# Reading a minibinder's interface with a metallo-beta-lactamase domain

The target is a metallo-beta-lactamase domain-containing protein from Methanospirillum. Its binding site consists mostly of loops, bordered by helices.

Target sequence: MEIIQGIHQIEAGKTVDFGFYTNCFLIEQDGLILIDTGLPGNTEKILSYITGTIHLDPQDIHTIILTHYHQDHTGNIIELQQITGAKIAIHIADAKLLSDQIKQNFQQKEIKSEEEILNKEKFLNFTPDILLNDGEIIAGMQCIHVLGHTPGNVAFFDSKRKILFCGDTIFGIDGKVDIPQGIQERMKTMGTLDITRESMKKLRALDYNILLFGHGDPILENASNIVNKFINIF

Starting 83-residue minibinder: MTTITVSFRPAPDADRTLTVKLTLDDDGRLVALDVDDENQPVTDDFFENFRDAVRAEIEDTGFDFQEVARAAIQQLAAKFGVI

Structure prediction before any mutation:
């Protein structure tokens, strides 16, 4: 679905029990840019949107930008990189976590946190080309490190278009923003609830009308005020 | 403690089932979750098939299916790095 001219949302997998589809986003800017890749098994859905719906060439994808390392966002990265030759960007904290988790597996350490529960070998079959830090600009968007969901979870702020791509920082539920109860319970168990609250405050400085989620339907107006109200009571 | 074993097909073209062991306390709260293969890709039907398998194992036990399934899905999603 085209959100505004040259910005597309693609539903690339379903997570039925959370009531969500997994979103990725296509940006027409000096070729094509893809944000996230969806759940495994959804490469053809992404390609069919590009060729069949908007009549463009997937080979024009020069950069794939990941909001975080979870497999419902990285699930088609290998196939898409093989097809497109695109460079892969991710926040350094998620890239470092994946590398450290592989080394720990060889040393037979037990994994006991959310970052440590993840099976590193099933997620580490690609090599990032670009390691992002907080405040860095990629494709005209500011990378904002909003950790908590993962160590390297990021939002991308397009100040010119007034769009925030928030990844899994917050979720779109029934036309509102929220963090589902099951995810809040995970944050409490992992001890990441307080750092999530603190890092989300970075979003208060931003002025945006459109909010695009990793999961949920977009907010097309007044998005920064809606998010700021949620952050104040979360 | 009660141990409940669920098996489900994790993908439409999977040649074998994935096995998940749920450990519940006497109040029906999930205490532990163990998976026989953490390298399995999570595809579109994964959680729906898991939920159906939990329903089949829970409905005759007296435990609350909705509470067990929600807790089990959350822990399984965390183990596989989803959402």
């Amino acid at each position: 679905m085209e959100i505004i001219q040259g910005i597309h949302q693609i539903e690339a997998g379903k997570t039925v029990d959370f009531g969500f589809y997994t979103n990725c986003f296509l940006i027409e800017q000096d070729g094509l840019i893809l944000i996230d890749t969806g759940l495994p098994g959804n490469t053809e859905k992404i390609l069919s949107y590009i060729t069949g719906t908007i009549h463009l060439d997937p080979q024009d994808i020069h950069t794939i930008i990941l909001t975080h390392y979870h497999q419902d966002h990285t699930g088609n990265i290998i196939e898409l990189q093989q097809i497109t030759g695109a460079k892969i960007a991710i926040h350094i904290a998620d890239a470092k976590l994946l590398s450290d988790q592989i080394k720990q597996n060889f040393q037979q350490k037990e994994i006991k946190s959310e970052e440590e529960i993840l099976n590193k070998e099933k997620f580490l079959n690609f090599t990032p080309d670009i390691l992002l830090n907080d405040g860095e600009i990629i494709a005209g968007m500011q990378c904002i490190h909003v950790l908590g969901h993962t160590p390297g979870n990021v939002a991308f702020f397009d100040s010119k278009r007034k769009i925030l791509f928030c990844g899994d920082t917050i979720f779109g539920i029934d036309g509102k923003v929220d963090i589902p109860q099951g995810i809040q319970e995970r944050m409490k168990t992992m001890g990441t609830l307080d750092i999530t609250r603190e890092s989300m405050k970075k979003l208060r400085a931003l002025d945006y009308n459109i909010l695009l989620f990793g999961h949920g339907d977009p907010i097309l107006e007044n998005a920064s005020n809606i998010v700021n109200k949620f952050i104040n009571i979360f | 403690m009660t141990t409940i074993t669920v098996s489900f097909r994790p993908a439409p073209d999977a040649d074998r089932t994935l096995t998940v062991k749920l450990t519940l306390d006497d109040d029906g709260r999930l205490v532990a979750l163990d998976v026989d293969d953490e390298n399995q890709p999570v595809t579109d039907d994964f959680f729906e098939n898991f939920r159906d398998a939990v329903r089949a194992e829970i409905e005759d036990t007296g435990f609350d299916f909705q509470e067990v399934a929600r807790a089990a899905i959350q822990q399984l999603a965390a183990k596989f790095g989803v959402i």

Every structure and binding effect here comes from a computer model's assessment of the interface, not from measurement. Each mutant is made from, and compared with, the best design so far, called the template. Edits always name binder residues.

## Helix 2 and the C-terminal tail

Does A78→K improve or worsen binding?

Prediction: It worsens it greatly. A78, in helix 2, packs against target R186, whereas the mutant has no reliable pose. A long, positive side chain may be unwelcome beside that arginine. The template stands.

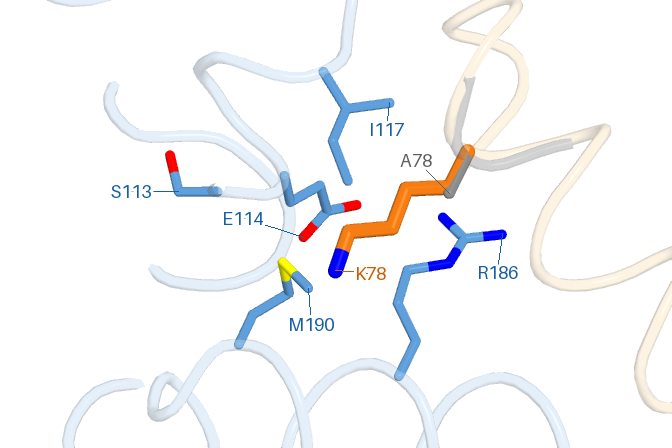
A78→K overlaid on the template's pose near target R186 and M190, with the old side chain gray, the new one orange and target residues blue. Only one of the repeated predictions is pictured each time, with dashes for its possible hydrogen bonds; the text goes by what most predictions agree on, which may be fewer bonds.

Is there any binding penalty from I83→A?

Prediction: None; it's a bonus. The terminal isoleucine rests against target T15, F18, F171, I183 and H215. Alanine gives up that packing but keeps the backbone hydrogen bonds to target D72 and R186, adding one to H149. A smaller side chain probably lets the chain end settle among these polar groups. This mutant becomes the template.

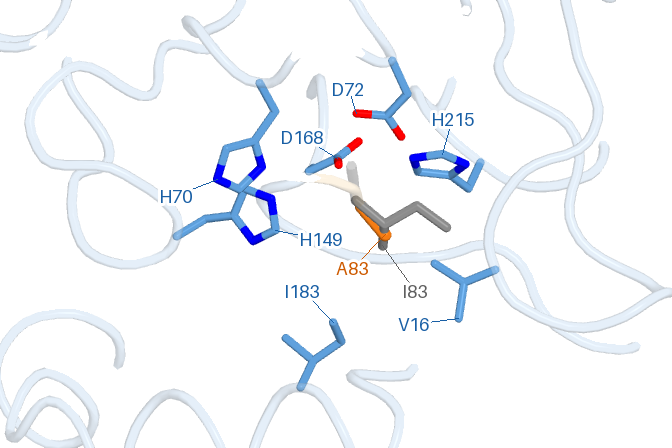
I83→A with target H70, D72, H149 and H215.

Is binding increased, decreased or unchanged by Q74→N with G81→N?

Prediction: Increased. Position 74, in helix 2, lies against target G182 either way. In the tail, N81 keeps glycine's backbone bond to target Q71, while also hydrogen-bonding to Y69 and packing against Y69 and H70. The binder's A83 gains a backbone bond to H70. The richer tail network is a plausible cause, though neither edit is tested alone. Both are carried forward.

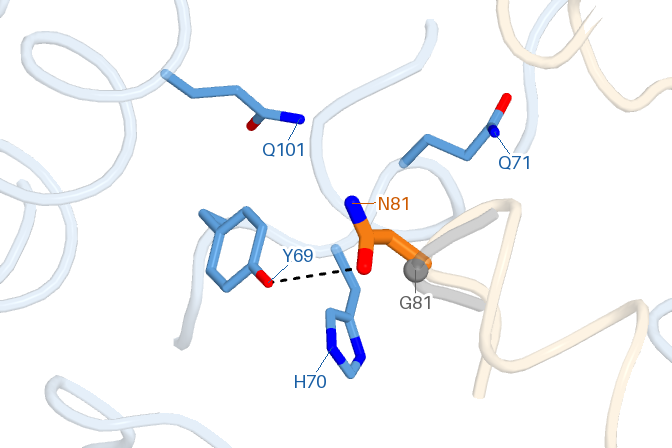
G81→N with target Y69, H70 and Q71.

Can you tell whether F80→T helps or hurts binding?

Prediction: It hurts badly. Both residues, at the end of helix 2, make the same backbone hydrogen bond to target Q71, so the contacts do not explain the loss. Perhaps the binder needs a sizeable hydrophobic residue here to hold its shape. F80 stays.

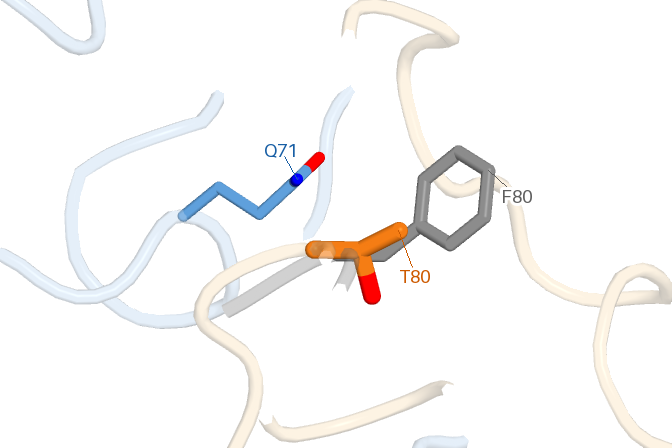
F80→T beside target Q71.

## The central loop, helix 1 and the tail

Do N39→Q and D44→S, both in the central loop, cost any binding?

Prediction: Yes, there is a penalty. Q39 keeps asparagine's contact with target K120, reaches L124 and hydrogen-bonds to N105. However, S44 loses aspartate's hydrogen bond to target N42 and its packing on G13, and binder V42 leaves target L39. A loosened loop may outweigh the gains, which include a salt bridge from binder R16 to target E116. Neither edit is kept.

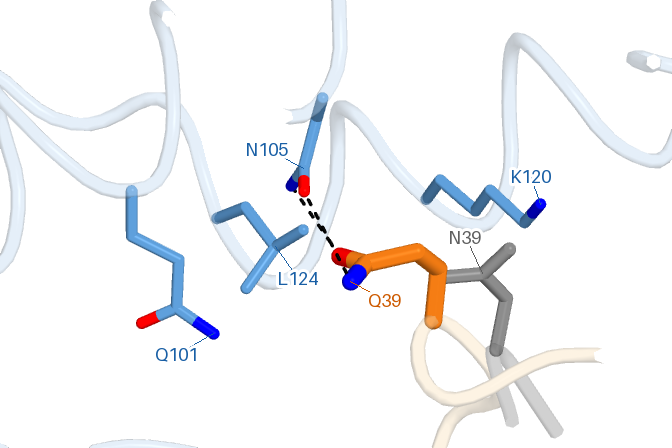
N39→Q with target N105, K120 and L124.

How would you classify binding after N81→Y: increased, decreased or unchanged?

Prediction: Sharply decreased. Asparagine fits against target Y69, H70 and Q71, but with tyrosine the model cannot place the binder confidently. The ring is probably too large for this space. N81 stays.

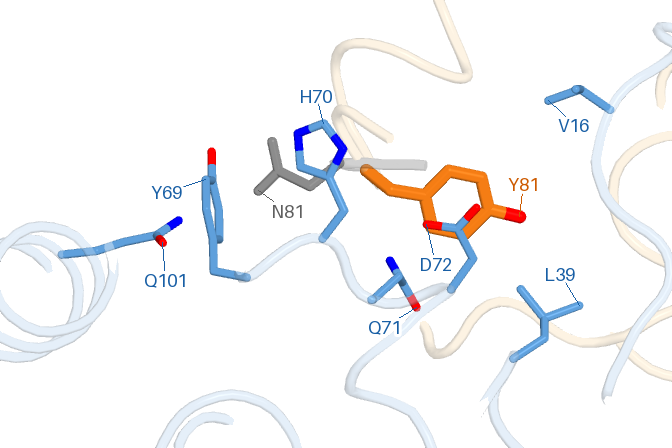
N81→Y overlaid on the template's pose near target Y69, H70 and Q71.

Do R51→K, I73→T and N81→G together improve or worsen binding?

Prediction: They worsen it. K51, in helix 1, preserves the salt bridge to target D17, but T73, in helix 2, only grazes D17 where isoleucine packs against it. G81 keeps the backbone bond to target Q71 and loses Y69 and H70. Either loss could matter, and new hydrogen bonds from binder N74 to target G182 and R186 do not compensate. The template is unchanged.

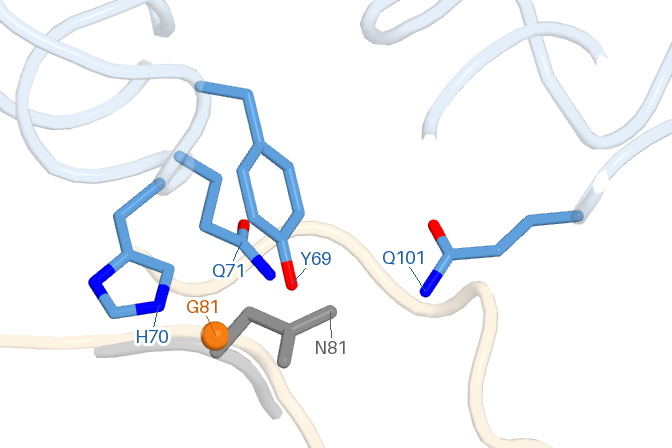
N81→G with target Y69, H70 and Q71.

Any binding penalty from I4→V, E48→D and F80→L?

Prediction: None; binding improves. In helix 1, D48 forms a salt bridge to target K14, where the longer glutamate has no lasting contact. Position 4, in strand 1, makes no steady contact either way. L80 remains hydrophobic and keeps the backbone bond to target Q71, which binder Q40 now also bonds through its backbone. The salt bridge is an attractive explanation, but it is not isolated. All three edits enter the template.

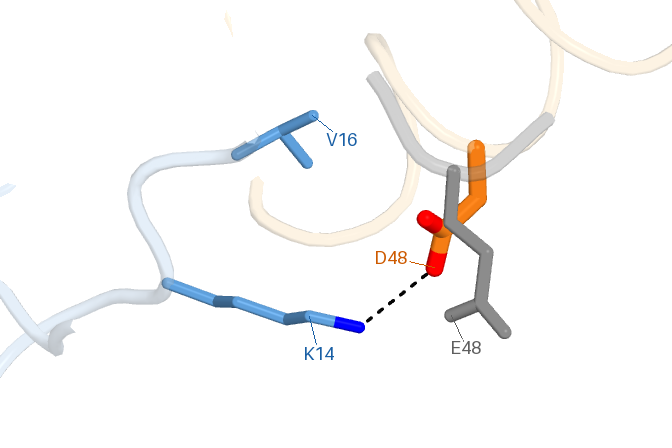
E48→D with target K14 and V16.

Is binding raised, lowered or unchanged by D37→K, Q40→Y and N81→V?

Prediction: Greatly lowered. In the template, loop residue D37 brushes target K120, while Q40 and N81 both bond to target Q71. The mutant has no dependable pose. Valine cannot make asparagine's side-chain bond to target Y69, and lysine may repel K120, but the blame cannot be assigned. The edits are dropped.

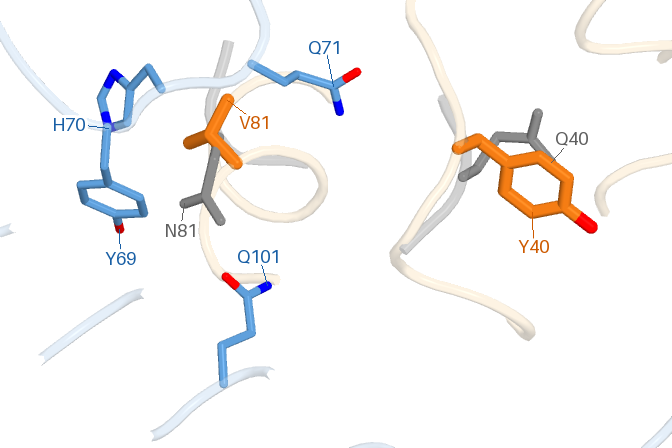
N81→V and Q40→Y overlaid on the template's pose near target Y69, H70 and Q71.

## The helical face and its flanking loops

Would D37→P, F47→W and I73→V strengthen or weaken binding?

Prediction: They weaken it considerably. F47, in helix 1, and I73 both pack against target V16. Neither replacement does: W47 just brushes target D17, and V73 retains only D17. P37 swaps a faint contact with target K120 for one with K109, and binder A83 loses its bond to H70. Uncovering hydrophobic V16 may contribute. The template stands.

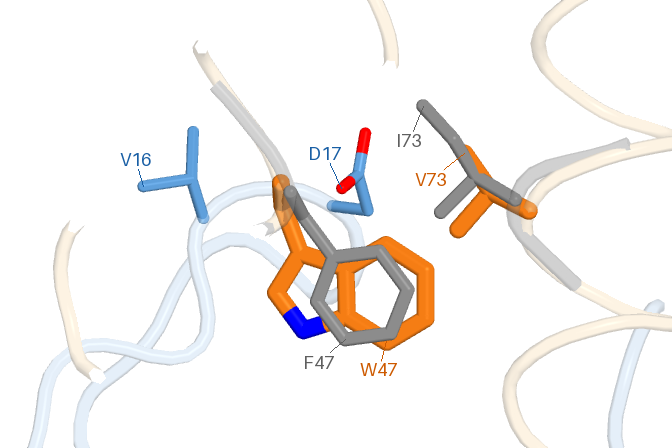
F47→W and I73→V with target V16 and D17.

Is there a binding cost to D36→A with V82→T?

Prediction: Yes, a heavy one. Loop residue D36 has no steady target contact, whereas V82 nestles against target Q71 and D72 and bonds to R186 through its backbone. No credible pose emerges for the mutant. Threonine's hydroxyl may suit that snug position poorly, though D36 could matter to the binder's fold. Neither edit is kept.

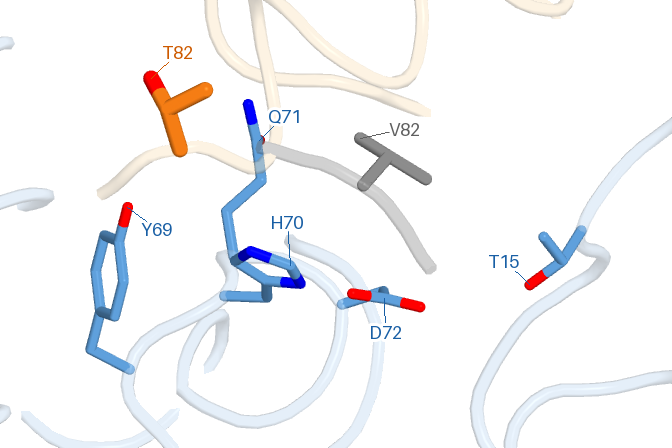
V82→T overlaid on the template's pose near target H70, Q71 and D72.

Classify binding after N39→F, R51→K and A78→V as increased, decreased or unchanged.

Prediction: Decreased. F39 trades a hydrogen bond to target N105 for packing against Q101, N105, E121 and L124. K51 keeps the bridge to target D17, and V78 touches M190 as well as R186. Binder N74 gains a bond to target E185, but A83 loses its bond to H70. The added bulk may shift the tail, though the cause is unresolved. The template is retained.

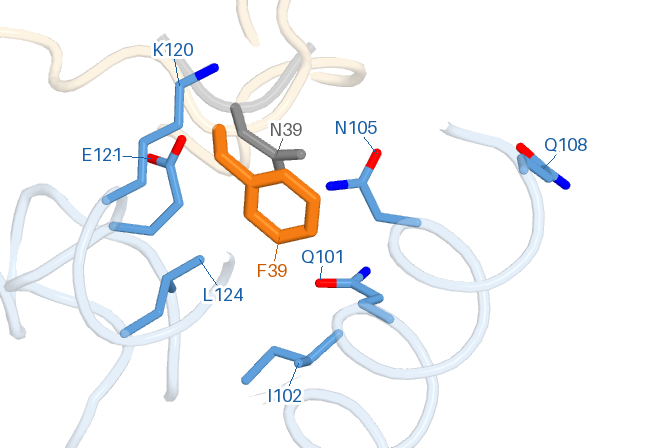
N39→F with target Q101, N105, E121 and L124.

Do N39→S, T43→L and A69→R help or harm binding?

Prediction: They harm it severely. In the template's central loop, N39 bonds to target N105 and T43 lies against target P40, while binder A69, in helix 2, has no steady contact. The mutant cannot be placed with confidence, so no new contacts are available to explain the loss. All three edits are discarded.

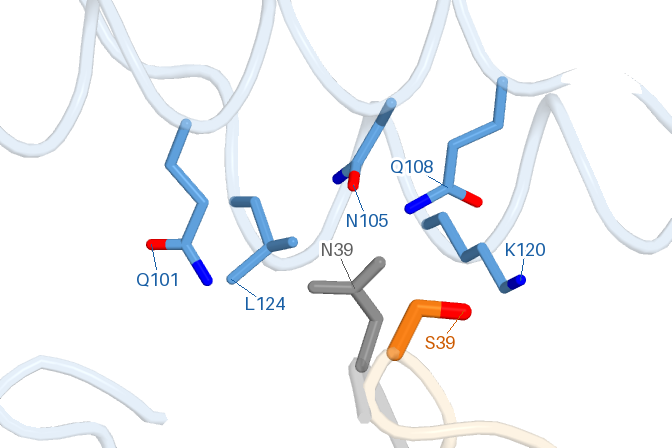
N39→S overlaid on the template's pose near target N105 and K120.

Any binding penalty from R16→N, A69→R and I73→F?

Prediction: None to speak of, and no bonus either. Loop position 16 has no steady contact before or after. R69 adds a salt bridge to target D17, while F73 keeps D17 but loses V16, so gain and loss may cancel. Since R69 is tolerated here, the previous mutant's loop edits look more suspect. The template stays.

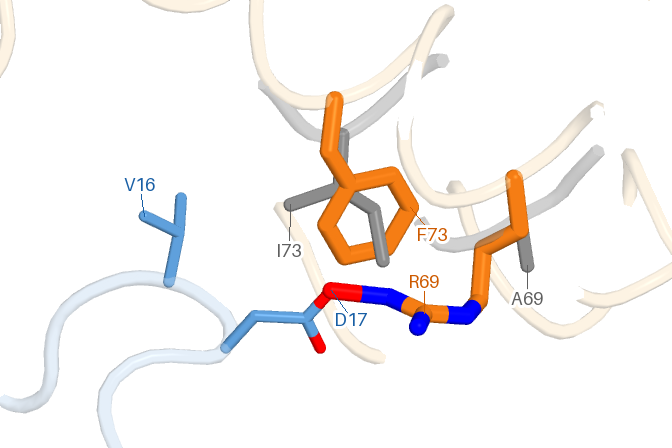
I73→F and A69→R with target V16 and D17.

Do D44→Y and N81→H leave binding increased, decreased or unchanged?

Prediction: Much decreased. D44 sits against target G13 and K14 and hydrogen-bonds to N42, while N81 engages target Y69, H70 and Q71. With rings at both positions, no reliable pose is found. Crowding at either could be responsible. Neither edit is adopted.

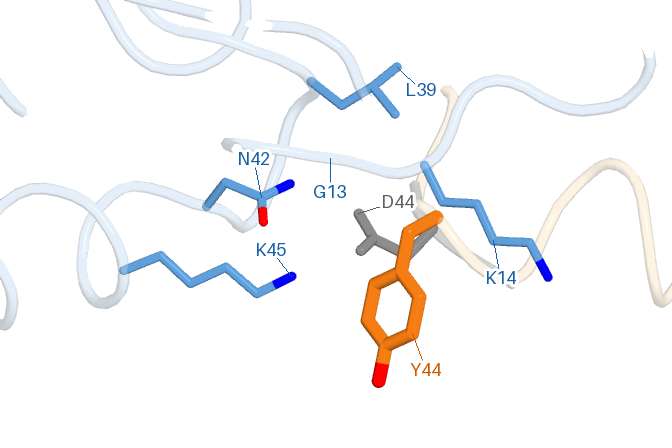
D44→Y overlaid on the template's pose near target G13, K14 and N42.

## The whole interface

The best design carries I4→V, E48→D, Q74→N, F80→L, G81→N and I83→A. It has a confidently modelled interface and is predicted to bind far better than the starting design.

Final sequence: MTTVTVSFRPAPDADRTLTVKLTLDDDGRLVALDVDDENQPVTDDFFDNFRDAVRAEIEDTGFDFQEVARAAINQLAAKLNVA

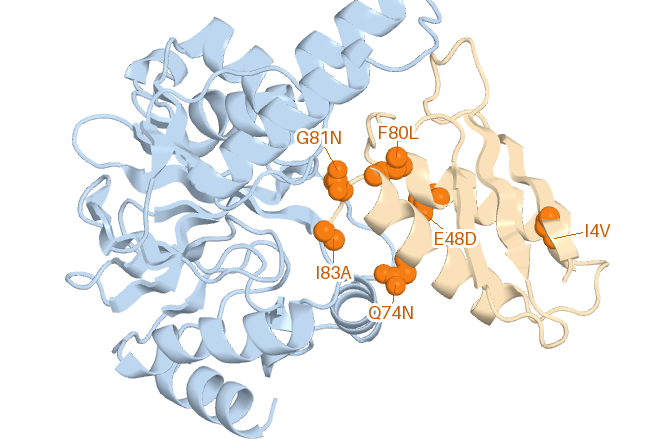
The whole final complex, with the target pale blue, the binder pale orange and side chains that differ from the start as orange spheres.

The predictions favor a compact tail whose backbone bonds to target H70, Q71, D72, H149 and R186. That means asparagine at binder position 81, reaching target Y69, valine at 82 and small alanine at 83. Just before the tail, they favor a hydrophobic leucine or phenylalanine at 80 and alanine at 78.

On the helical face, the favored design covers target V16 with F47 and I73, and pairs D48 with target K14 and R51 with target D17. Its central loop keeps short polar side chains, N39 and D44, bonded to target N105 and N42.

The clearest things to avoid are lysine at 78, threonine at 80, tyrosine at 81 and the bulk of isoleucine at 83. Extra contacts alone do not ensure better predicted binding, especially when existing hydrogen bonds are lost.